Engineer: The target is bacterial translation initiation factor IF-3: MKKPLINQQIRAKEVRIVDESGKQLGIMPTKTALDMAKERNLDLIQVTEKVVPPVCKIGDYGKYLYSLKKKNKKPKAKSGELKSIRLSFNISQNDLQIRAKNAIKFLNNREKVRIDLILRGRQKGLGQVGKEKVRQLIEIIESQGIEIKIERELKKVPRGLSMIISKK

The starting minibinder is: SRAELFMLLYNLLQRRAYTVEDMEDEYEDYEEDVAATRADQSLSEEQKEAEIARLKADLMKDLNALFDVFLELEAQIAATFEALAQQ

Here is the predicted structure of the unmutated complex.
């Protein structure tokens, strides 16, 4: 597991900040955010890796690390919960495989999966290409031996295309 | 009960992790769309700049929505930890 960057390890010039209570503090220079964390006797913790400016939180680093590990320790509450899998129009084959792997995990755990293909701007006229991406995801899932029940057929929605599946 | 609080915390932590992943996916998709726009030889430089501005506006709208979800989850996670500490 890769540890989040903290404090002086954060390289970005600006960060988007939330405090420990969950309140938004806005976008500010990293130096200002570091001073705020220091004044509160807390750490500046980088939550996102690729987003620019990165999202950071002010909090106790040890507690945050514990919370990342703890999410994998609890038993599942019950089956039937709805999980979302998001696909971009330009999703790479490698990322598509990762999405499929997550979907398979949810389906094997008896959870329903909502597949959202996002179409932006000019892409909204390219529904057939979007349908092909969803078909590719389904094929990967089925290749792993999962029989899929369609709870809601693929249809147009304001953000693109949406479908709900479960495991038979 | 204490068991119910642990189950709530686990669900909140999972939802936070997925929200962070969604932010990362939105930004990566935006970068791919910008790269495709810059490479499109059928577009003038003015058309490319207009499309990139539109893509950025769409990104900011989606990131702000995800950030609002993240803020709510952070608040609930903090409250749940406090409740567990009082048990």
């Amino acid at each position: 597991m890769k540890k989040p960057l903290i404090n002086q390890q954060i390289r970005a010039k600006e960060v988007r900040i939330v405090d420990e209570s969950g309140k938004q503090l806005g976008i500010m220079p990293t130096k200002t955010a570091l001073d705020m964390a220091k004044e509160r006797n807390l750490d500046l913790i980088q939550v996102t890796e690729k987003v620019v400016p990165p999202v950071c939180k002010i909090g106790d680093y040890g507690k945050y690390l514990y919370s990342l590990k703890k999410k994998n320790k609890k038993p599942k509450a019950k089956s039937g919960e709805l999980k979302s899998i998001r696909l971009s129009f330009n999703i790479s084959q490698n990322d598509l495989q990762i999405r499929a792997k997550n979907a398979i995990k949810f389906l094997n755990n008896r959870e329903k999966v909502r597949i959202d293909l996002i179409l932006r701007g000019r892409q909204k006229g390219l529904g057939q290409v979007g349908k092909e991406k969803v078909r590719q995801l389904i094929e990967i899932i089925e290749s792993q031996g999962i029989e899929i029940k369609i709870e809601r057929e693929l249809k147009k929605v304001p953000r693109g295309l949406s479908m709900i599946i479960s495991k038979k | 009960s204490r068991a119910e609080l642990f189950m709530l915390l686990y669900n909140l932590l999972q939802r936070r992790a997925y929200t962070v992943e969604d932010m990362e996916d939105e930004y990566e998709d935006y970068e791919e769309d910008v790269a495709a726009t810059r490479a499109d030889q059928s577009l003038s430089e003015e058309q490319k700049e207009a499309e990139i501005a539109r893509l950025k506006a769409d990104l900011m709208k989606d990131l702000n929505a995800l950030f609002d979800v993240f803020l709510e989850l952070e608040a609930q996670i903090a409250a749940t930890f406090e409740a567990l500490a009082q048990q």

Analyst: All structures and binding effects here are computed predictions, not measurements.

Engineer: Binder Arg16, in helix 1, touches target Tyr64, hydrogen-bonds to Ser67 and sits near the like-charged Lys57. How would you describe the impact of Arg16 to Val?

Analyst: Strongly negative, the predictions say. The mutant has no reliable pose. Valine removes the possible repulsion, but it cannot form that hydrogen bond and is probably too short to reach the tyrosine.

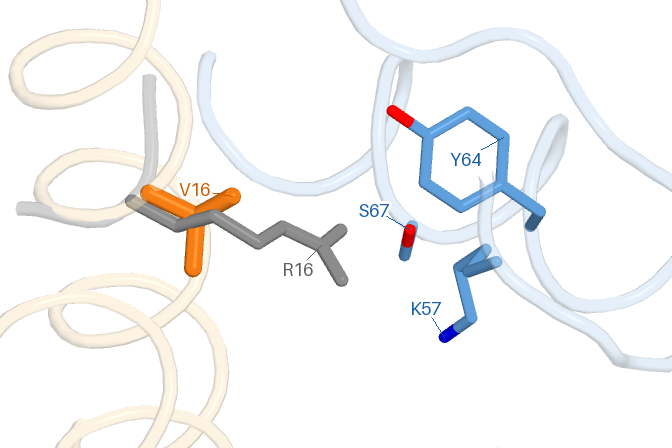
Arg16 (gray) to Val (orange), overlaid on the parent's pose, with target Lys57, Tyr64 and Ser67 in blue. The close-ups each come from a single predicted structure, whose polar contacts are dashed; the description keeps to bonds found in a majority of the models.

Engineer: Binder Asp62, in helix 2, has no steady target contact. Could you check whether Asp62 to Trp gives the target a stronger partner?

Analyst: No, a far weaker one is predicted, with no dependable placement. The contacts don't explain this, though a bulky ring may suit the basic surface nearby less than an acid does.

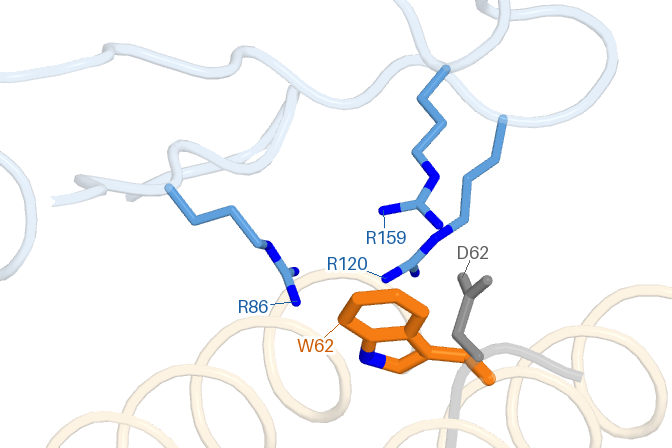
Asp62 to Trp on the parent's pose, with target Arg86, Arg120 and Arg159.

Engineer: Binder Asp22, in helix 1, also lacks a steady contact. Evaluate Asp22 to Trp against the parent.

Analyst: It probably underperforms the parent, and its pose is uncertain. Again no lost contact accounts for it, but removing negative charge near target arginines could matter.

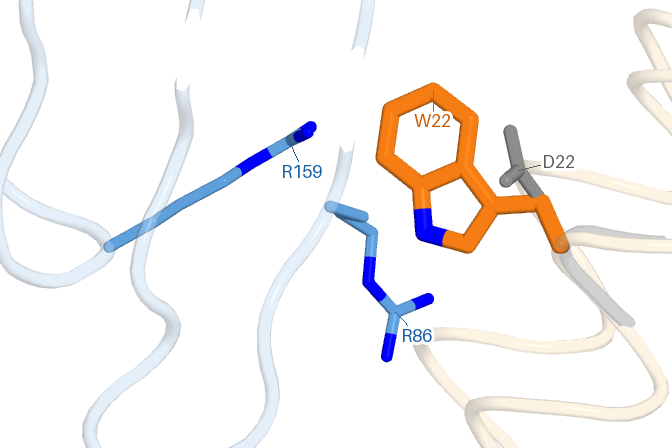
Asp22 to Trp on the parent's pose, with target Arg86 and Arg159.

Engineer: Binder Phe81, late in helix 2, rests against target Lys63 and Ser67. What is the impact of Phe81 to Arg?

Analyst: Negative, most likely, and no clear pose emerges. The ring can lie along the lysine's hydrocarbon stem, whereas arginine presumably repels its charged tip.

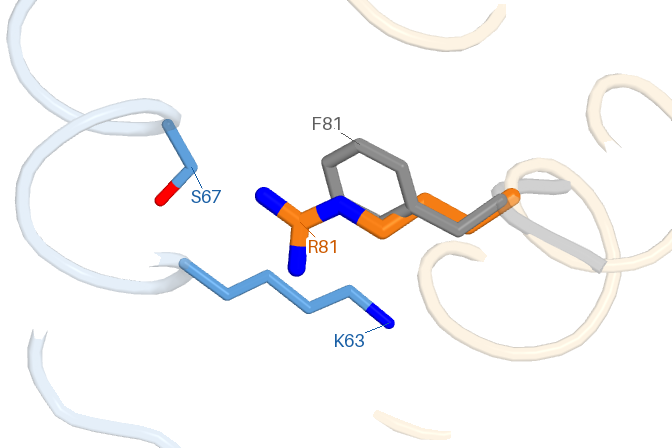
Phe81 to Arg on the parent's pose, with target Lys63 and Ser67.

Engineer: Binder Phe67, in helix 2, contacts target Arg16, Gln24 and Val55. Does Phe67 to Ile make a stronger partner?

Analyst: Yes, a far stronger one is predicted, and it becomes the parent. Isoleucine keeps those neighbours, but the pose shifts. Binder Tyr18, Glu26 and Asp29 gain packing against target Leu82, Arg159 and Arg120 respectively, while helix 2 loses some contacts. The smaller side chain may let helix 1 settle closer.

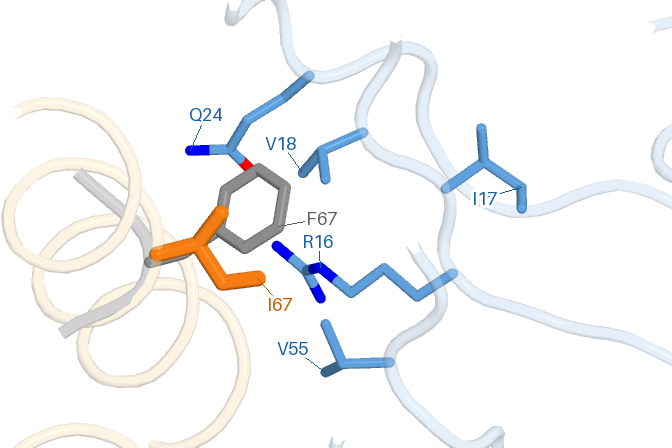
Phe67 to Ile, with target Arg16, Gln24 and Val55.

Engineer: Binder Asp62 now forms a salt bridge with target Lys124 and touches Pro158. Evaluate Asp62 to Met against this parent.

Analyst: It probably underperforms by a wide margin. Methionine finds no lasting contact, and binder Glu32 loses its bridge to target Arg120. Together with the tryptophan mutant, this suggests the position favors an acid over a hydrophobic group.

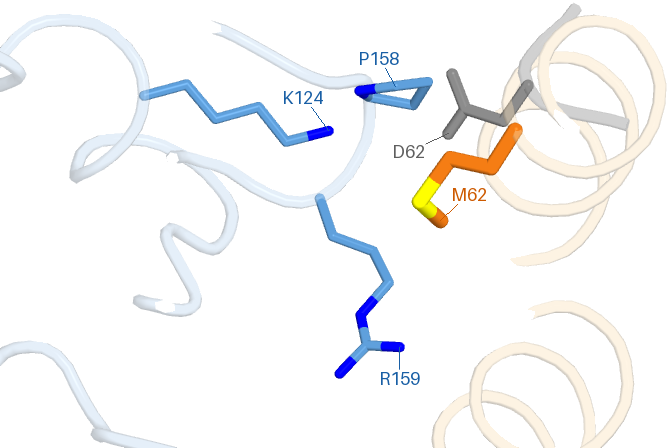
Asp62 to Met, with target Lys124, Pro158 and Arg159.

Engineer: Binder Asp68, in helix 2, hydrogen-bonds to target Gln24. How would you describe the impact of Asp68 to Tyr?

Analyst: Very negative, most likely. The mutant cannot be placed with confidence. A large ring probably cannot reproduce the short aspartate's hydrogen-bond geometry.

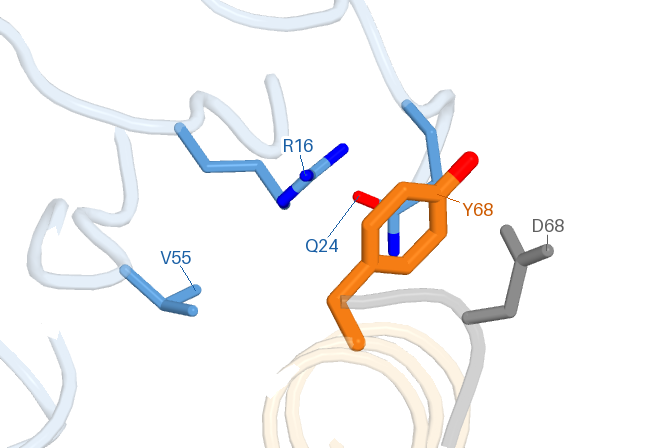
Asp68 to Tyr, with target Arg16, Gln24 and Val55.

Engineer: Binder Glu26, in helix 1, pairs with target Lys124 and lies against Pro158 and Arg159. Does Glu26 to Trp give a stronger partner?

Analyst: No, a much weaker one is expected, without a settled pose. Tryptophan gives up the salt bridge and may crowd the target loop.

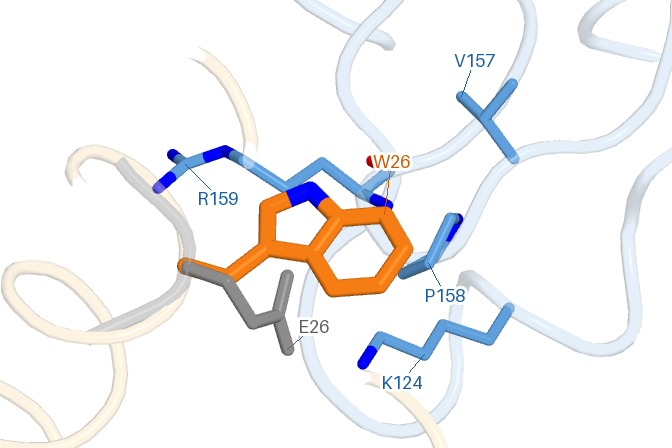
Glu26 to Trp on the parent's pose, with target Lys124, Pro158 and Arg159.

Engineer: Binder Val20, in helix 1, touches target Val47. How does Val20 to Leu compare with the parent?

Analyst: It probably matches it, so valine stays. Leucine meets the same target residue. Binder Asp22 gains a bridge to target Arg86, while other helix 1 contacts disappear. The site seems to accept either aliphatic side chain.

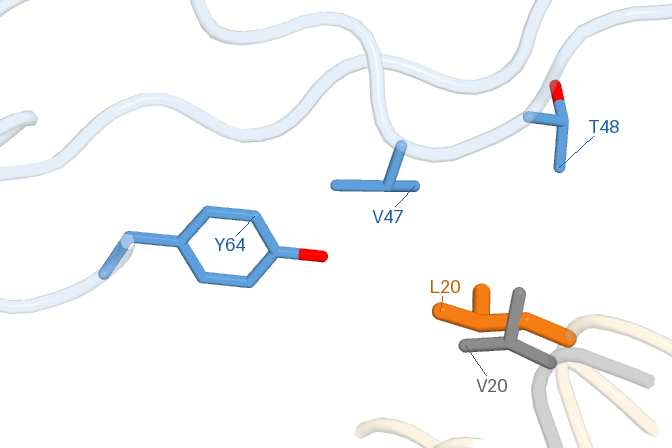
Val20 to Leu, with target Val47, Thr48 and Tyr64.

Engineer: Binder Asp29, in helix 1, sits against target Arg120 in a salt bridge. What impact does Asp29 to Glu have?

Analyst: Negligible, most likely, and the parent stands. Glutamate only grazes that arginine, and binder Glu32 loses its bridge to it too. Keeping negative charge here may matter more than exact pairing.

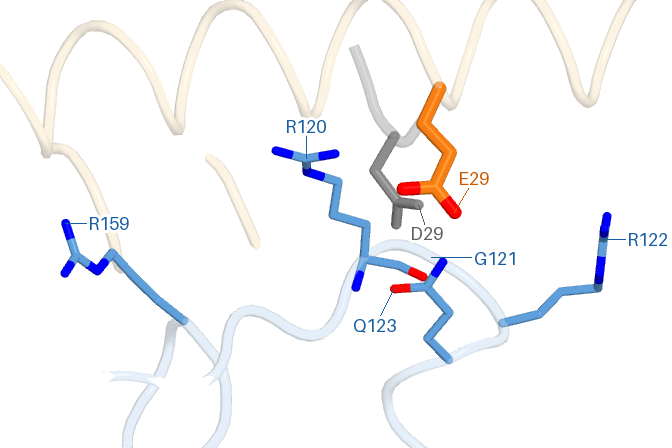
Asp29 to Glu, with target Arg120, Arg122 and Arg159.

Engineer: Binder Leu71, in helix 2, contacts target Val18 and Gly22. Could you check whether Leu71 to Ile makes a stronger partner?

Analyst: Yes, a stronger one is predicted, and the swap is carried forward. Isoleucine touches the same residues. Binder Phe6 gains contact with target Lys70, though some contacts elsewhere drop away. Branching nearer the backbone may fit better, but the contacts alone don't explain the gain.

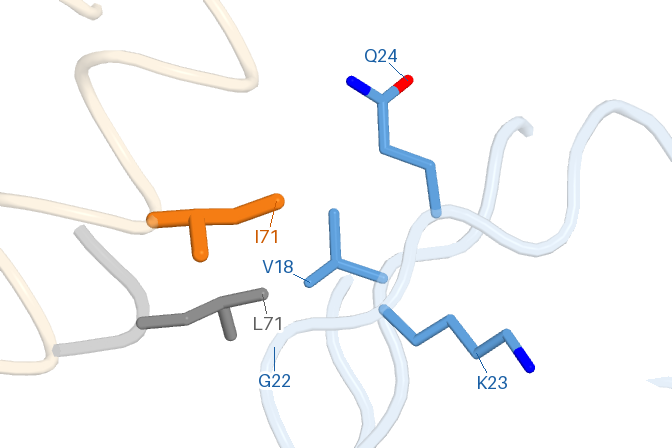
Leu71 to Ile, with target Val18, Gly22 and Gln24.

Engineer: Binder Asn64, in helix 2, hydrogen-bonds to target Arg16 and makes a backbone hydrogen bond with Gln24. Evaluate Asn64 to Glu.

Analyst: It probably matches the parent and is not kept. The backbone bond survives while the bond to the arginine goes, suggesting that the side-chain bond contributes little.

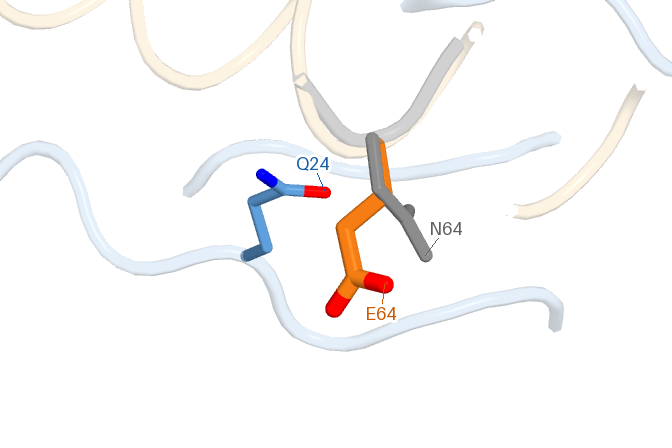
Asn64 to Glu, with the parent laid onto the mutant's pose and target Gln24 shown.

Engineer: Binder Glu74, in helix 2, forms a salt bridge with target Lys57. How would you describe the impact of Glu74 to Met?

Analyst: Sharply negative, most likely, with no trustworthy pose. Methionine cannot form the bridge and apparently supplies nothing to replace it.

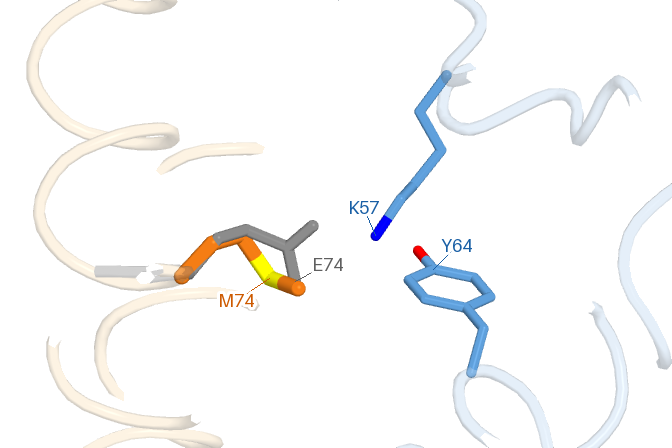
Glu74 to Met on the parent's pose, with target Lys57 and Tyr64.

Engineer: Binder Arg15, in helix 1, makes no consistent target contact. Does Arg15 to Glu give a stronger partner?

Analyst: Yes, the modelled binding is stronger, making this the new parent. Glutamate touches target Leu82 and bridges to Arg114, while binder Met7 gains contact with target Gly80 and Glu81. Reversing the charge probably turns an idle position into an attraction.

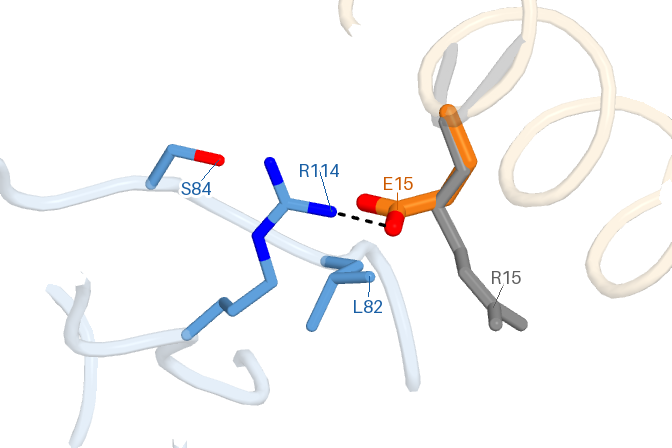
Arg15 to Glu, with the parent laid onto the mutant's pose and target Leu82, Ser84 and Arg114 shown.

Engineer: Binder Tyr18, a helical turn along, leans on target Arg114. Evaluate Tyr18 to Gln against the parent.

Analyst: It probably outperforms the parent, and replaces it. Glutamine only brushes target Arg86 and Arg114. Changes elsewhere are mixed: binder Phe70 gains contact with target Lys57, but binder Asp25 loses a bridge to target Arg86. The contacts leave the reason unclear, though shedding the ring may ease crowding.

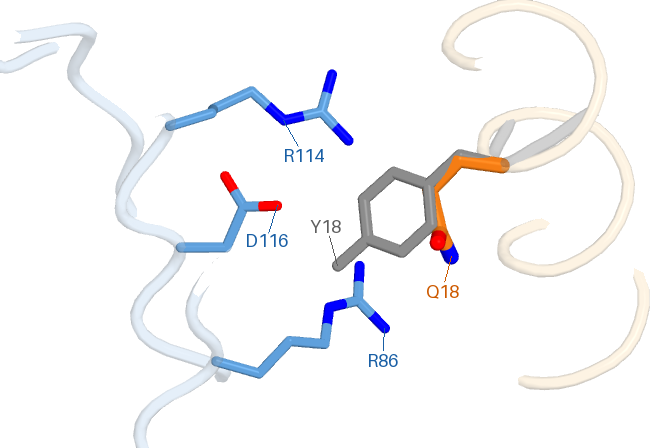
Tyr18 to Gln, with target Arg86, Arg114 and Asp116.

Engineer: Binder Glu74 still pairs with target Lys57. What is the impact of Glu74 to Tyr?

Analyst: Negligible, most likely, so glutamate stays. Tyrosine lies against target Lys57 and Tyr64. The salt bridge therefore looks replaceable, with the ring's packing perhaps compensating where methionine does not.

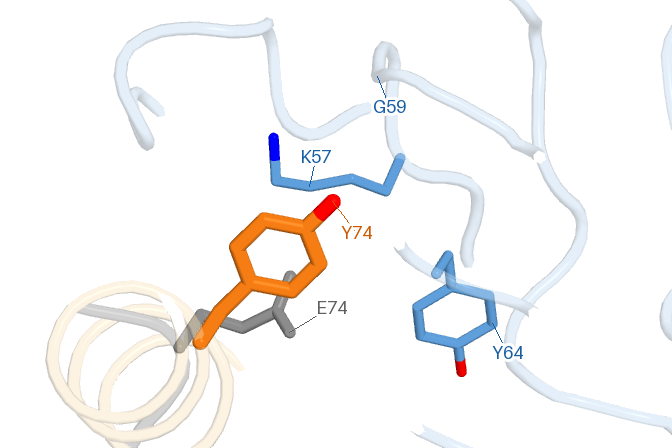
Glu74 to Tyr, with target Lys57, Gly59 and Tyr64.

Engineer: Binder Asn64 has its hydrogen bond to target Arg16 and its backbone bond with Gln24. Does Asn64 to Asp make a stronger partner?

Analyst: No, an equivalent one is predicted, and asparagine remains. Aspartate keeps the backbone bond and forms a salt bridge with the arginine. Since asparagine, glutamate and aspartate fare alike, charge here seems to matter little.

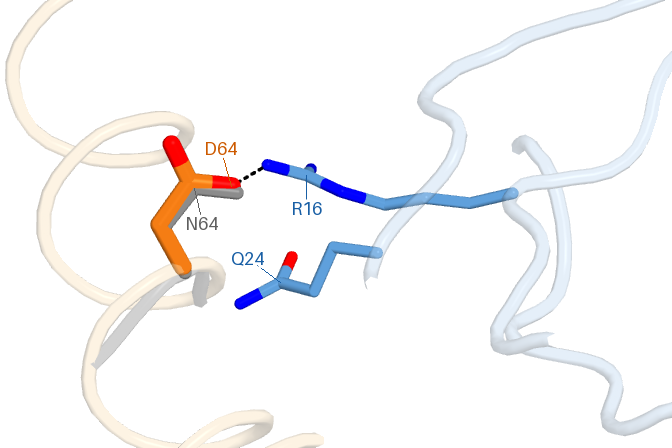
Asn64 to Asp, with target Arg16 and Gln24.

Engineer: Which design is best overall?

Analyst: The one combining Phe67 to Ile, Leu71 to Ile, Arg15 to Glu and Tyr18 to Gln. It is predicted to bind far better than the start, with a confidently modelled interface.

Its sequence is: SRAELFMLLYNLLQERAQTVEDMEDEYEDYEEDVAATRADQSLSEEQKEAEIARLKADLMKDLNALIDVFIELEAQIAATFEALAQQ

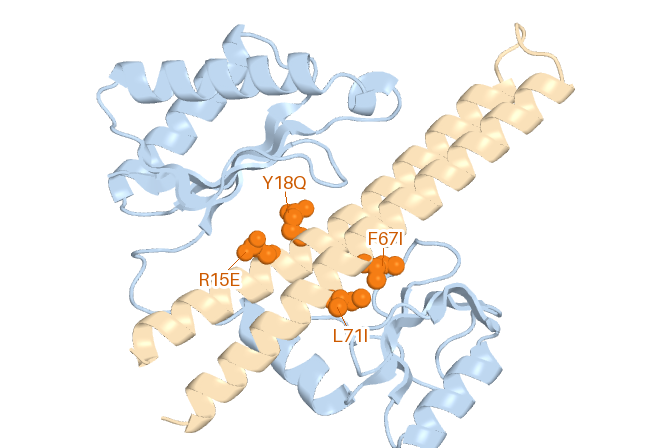
The final complex, with the target pale blue, the binder pale orange and side chains that differ from the start as orange spheres.

Engineer: What does this target want from a binder?

Analyst: The predictions favor compact, branched hydrophobic side chains on helix 2: isoleucine at binder position 67, against target Arg16, Gln24 and Val55, and at 71, against target Val18 and Gly22. They also favor acids facing the target's basic surface, with binder Glu15 at target Arg114 and binder Glu26 and Asp62 at target Lys124. At binder position 18, glutamine is preferred to tyrosine.

They support keeping binder Arg16 and Asp68 for hydrogen bonding and Phe81 for packing, though each is compared with only one alternative. Binder Tyr10, Leu13, Glu24 and Tyr27 also line the interface but are untested. There is latitude at binder position 20 for valine or leucine, at 29 for either acid, at 64 for asparagine or either acid, and at 74 for glutamate or tyrosine.

The predictions argue against replacing the binder's acids at 22, 26, 62 or 68 with large, mostly nonpolar side chains, and against valine at 16, methionine at 74 or arginine at 81.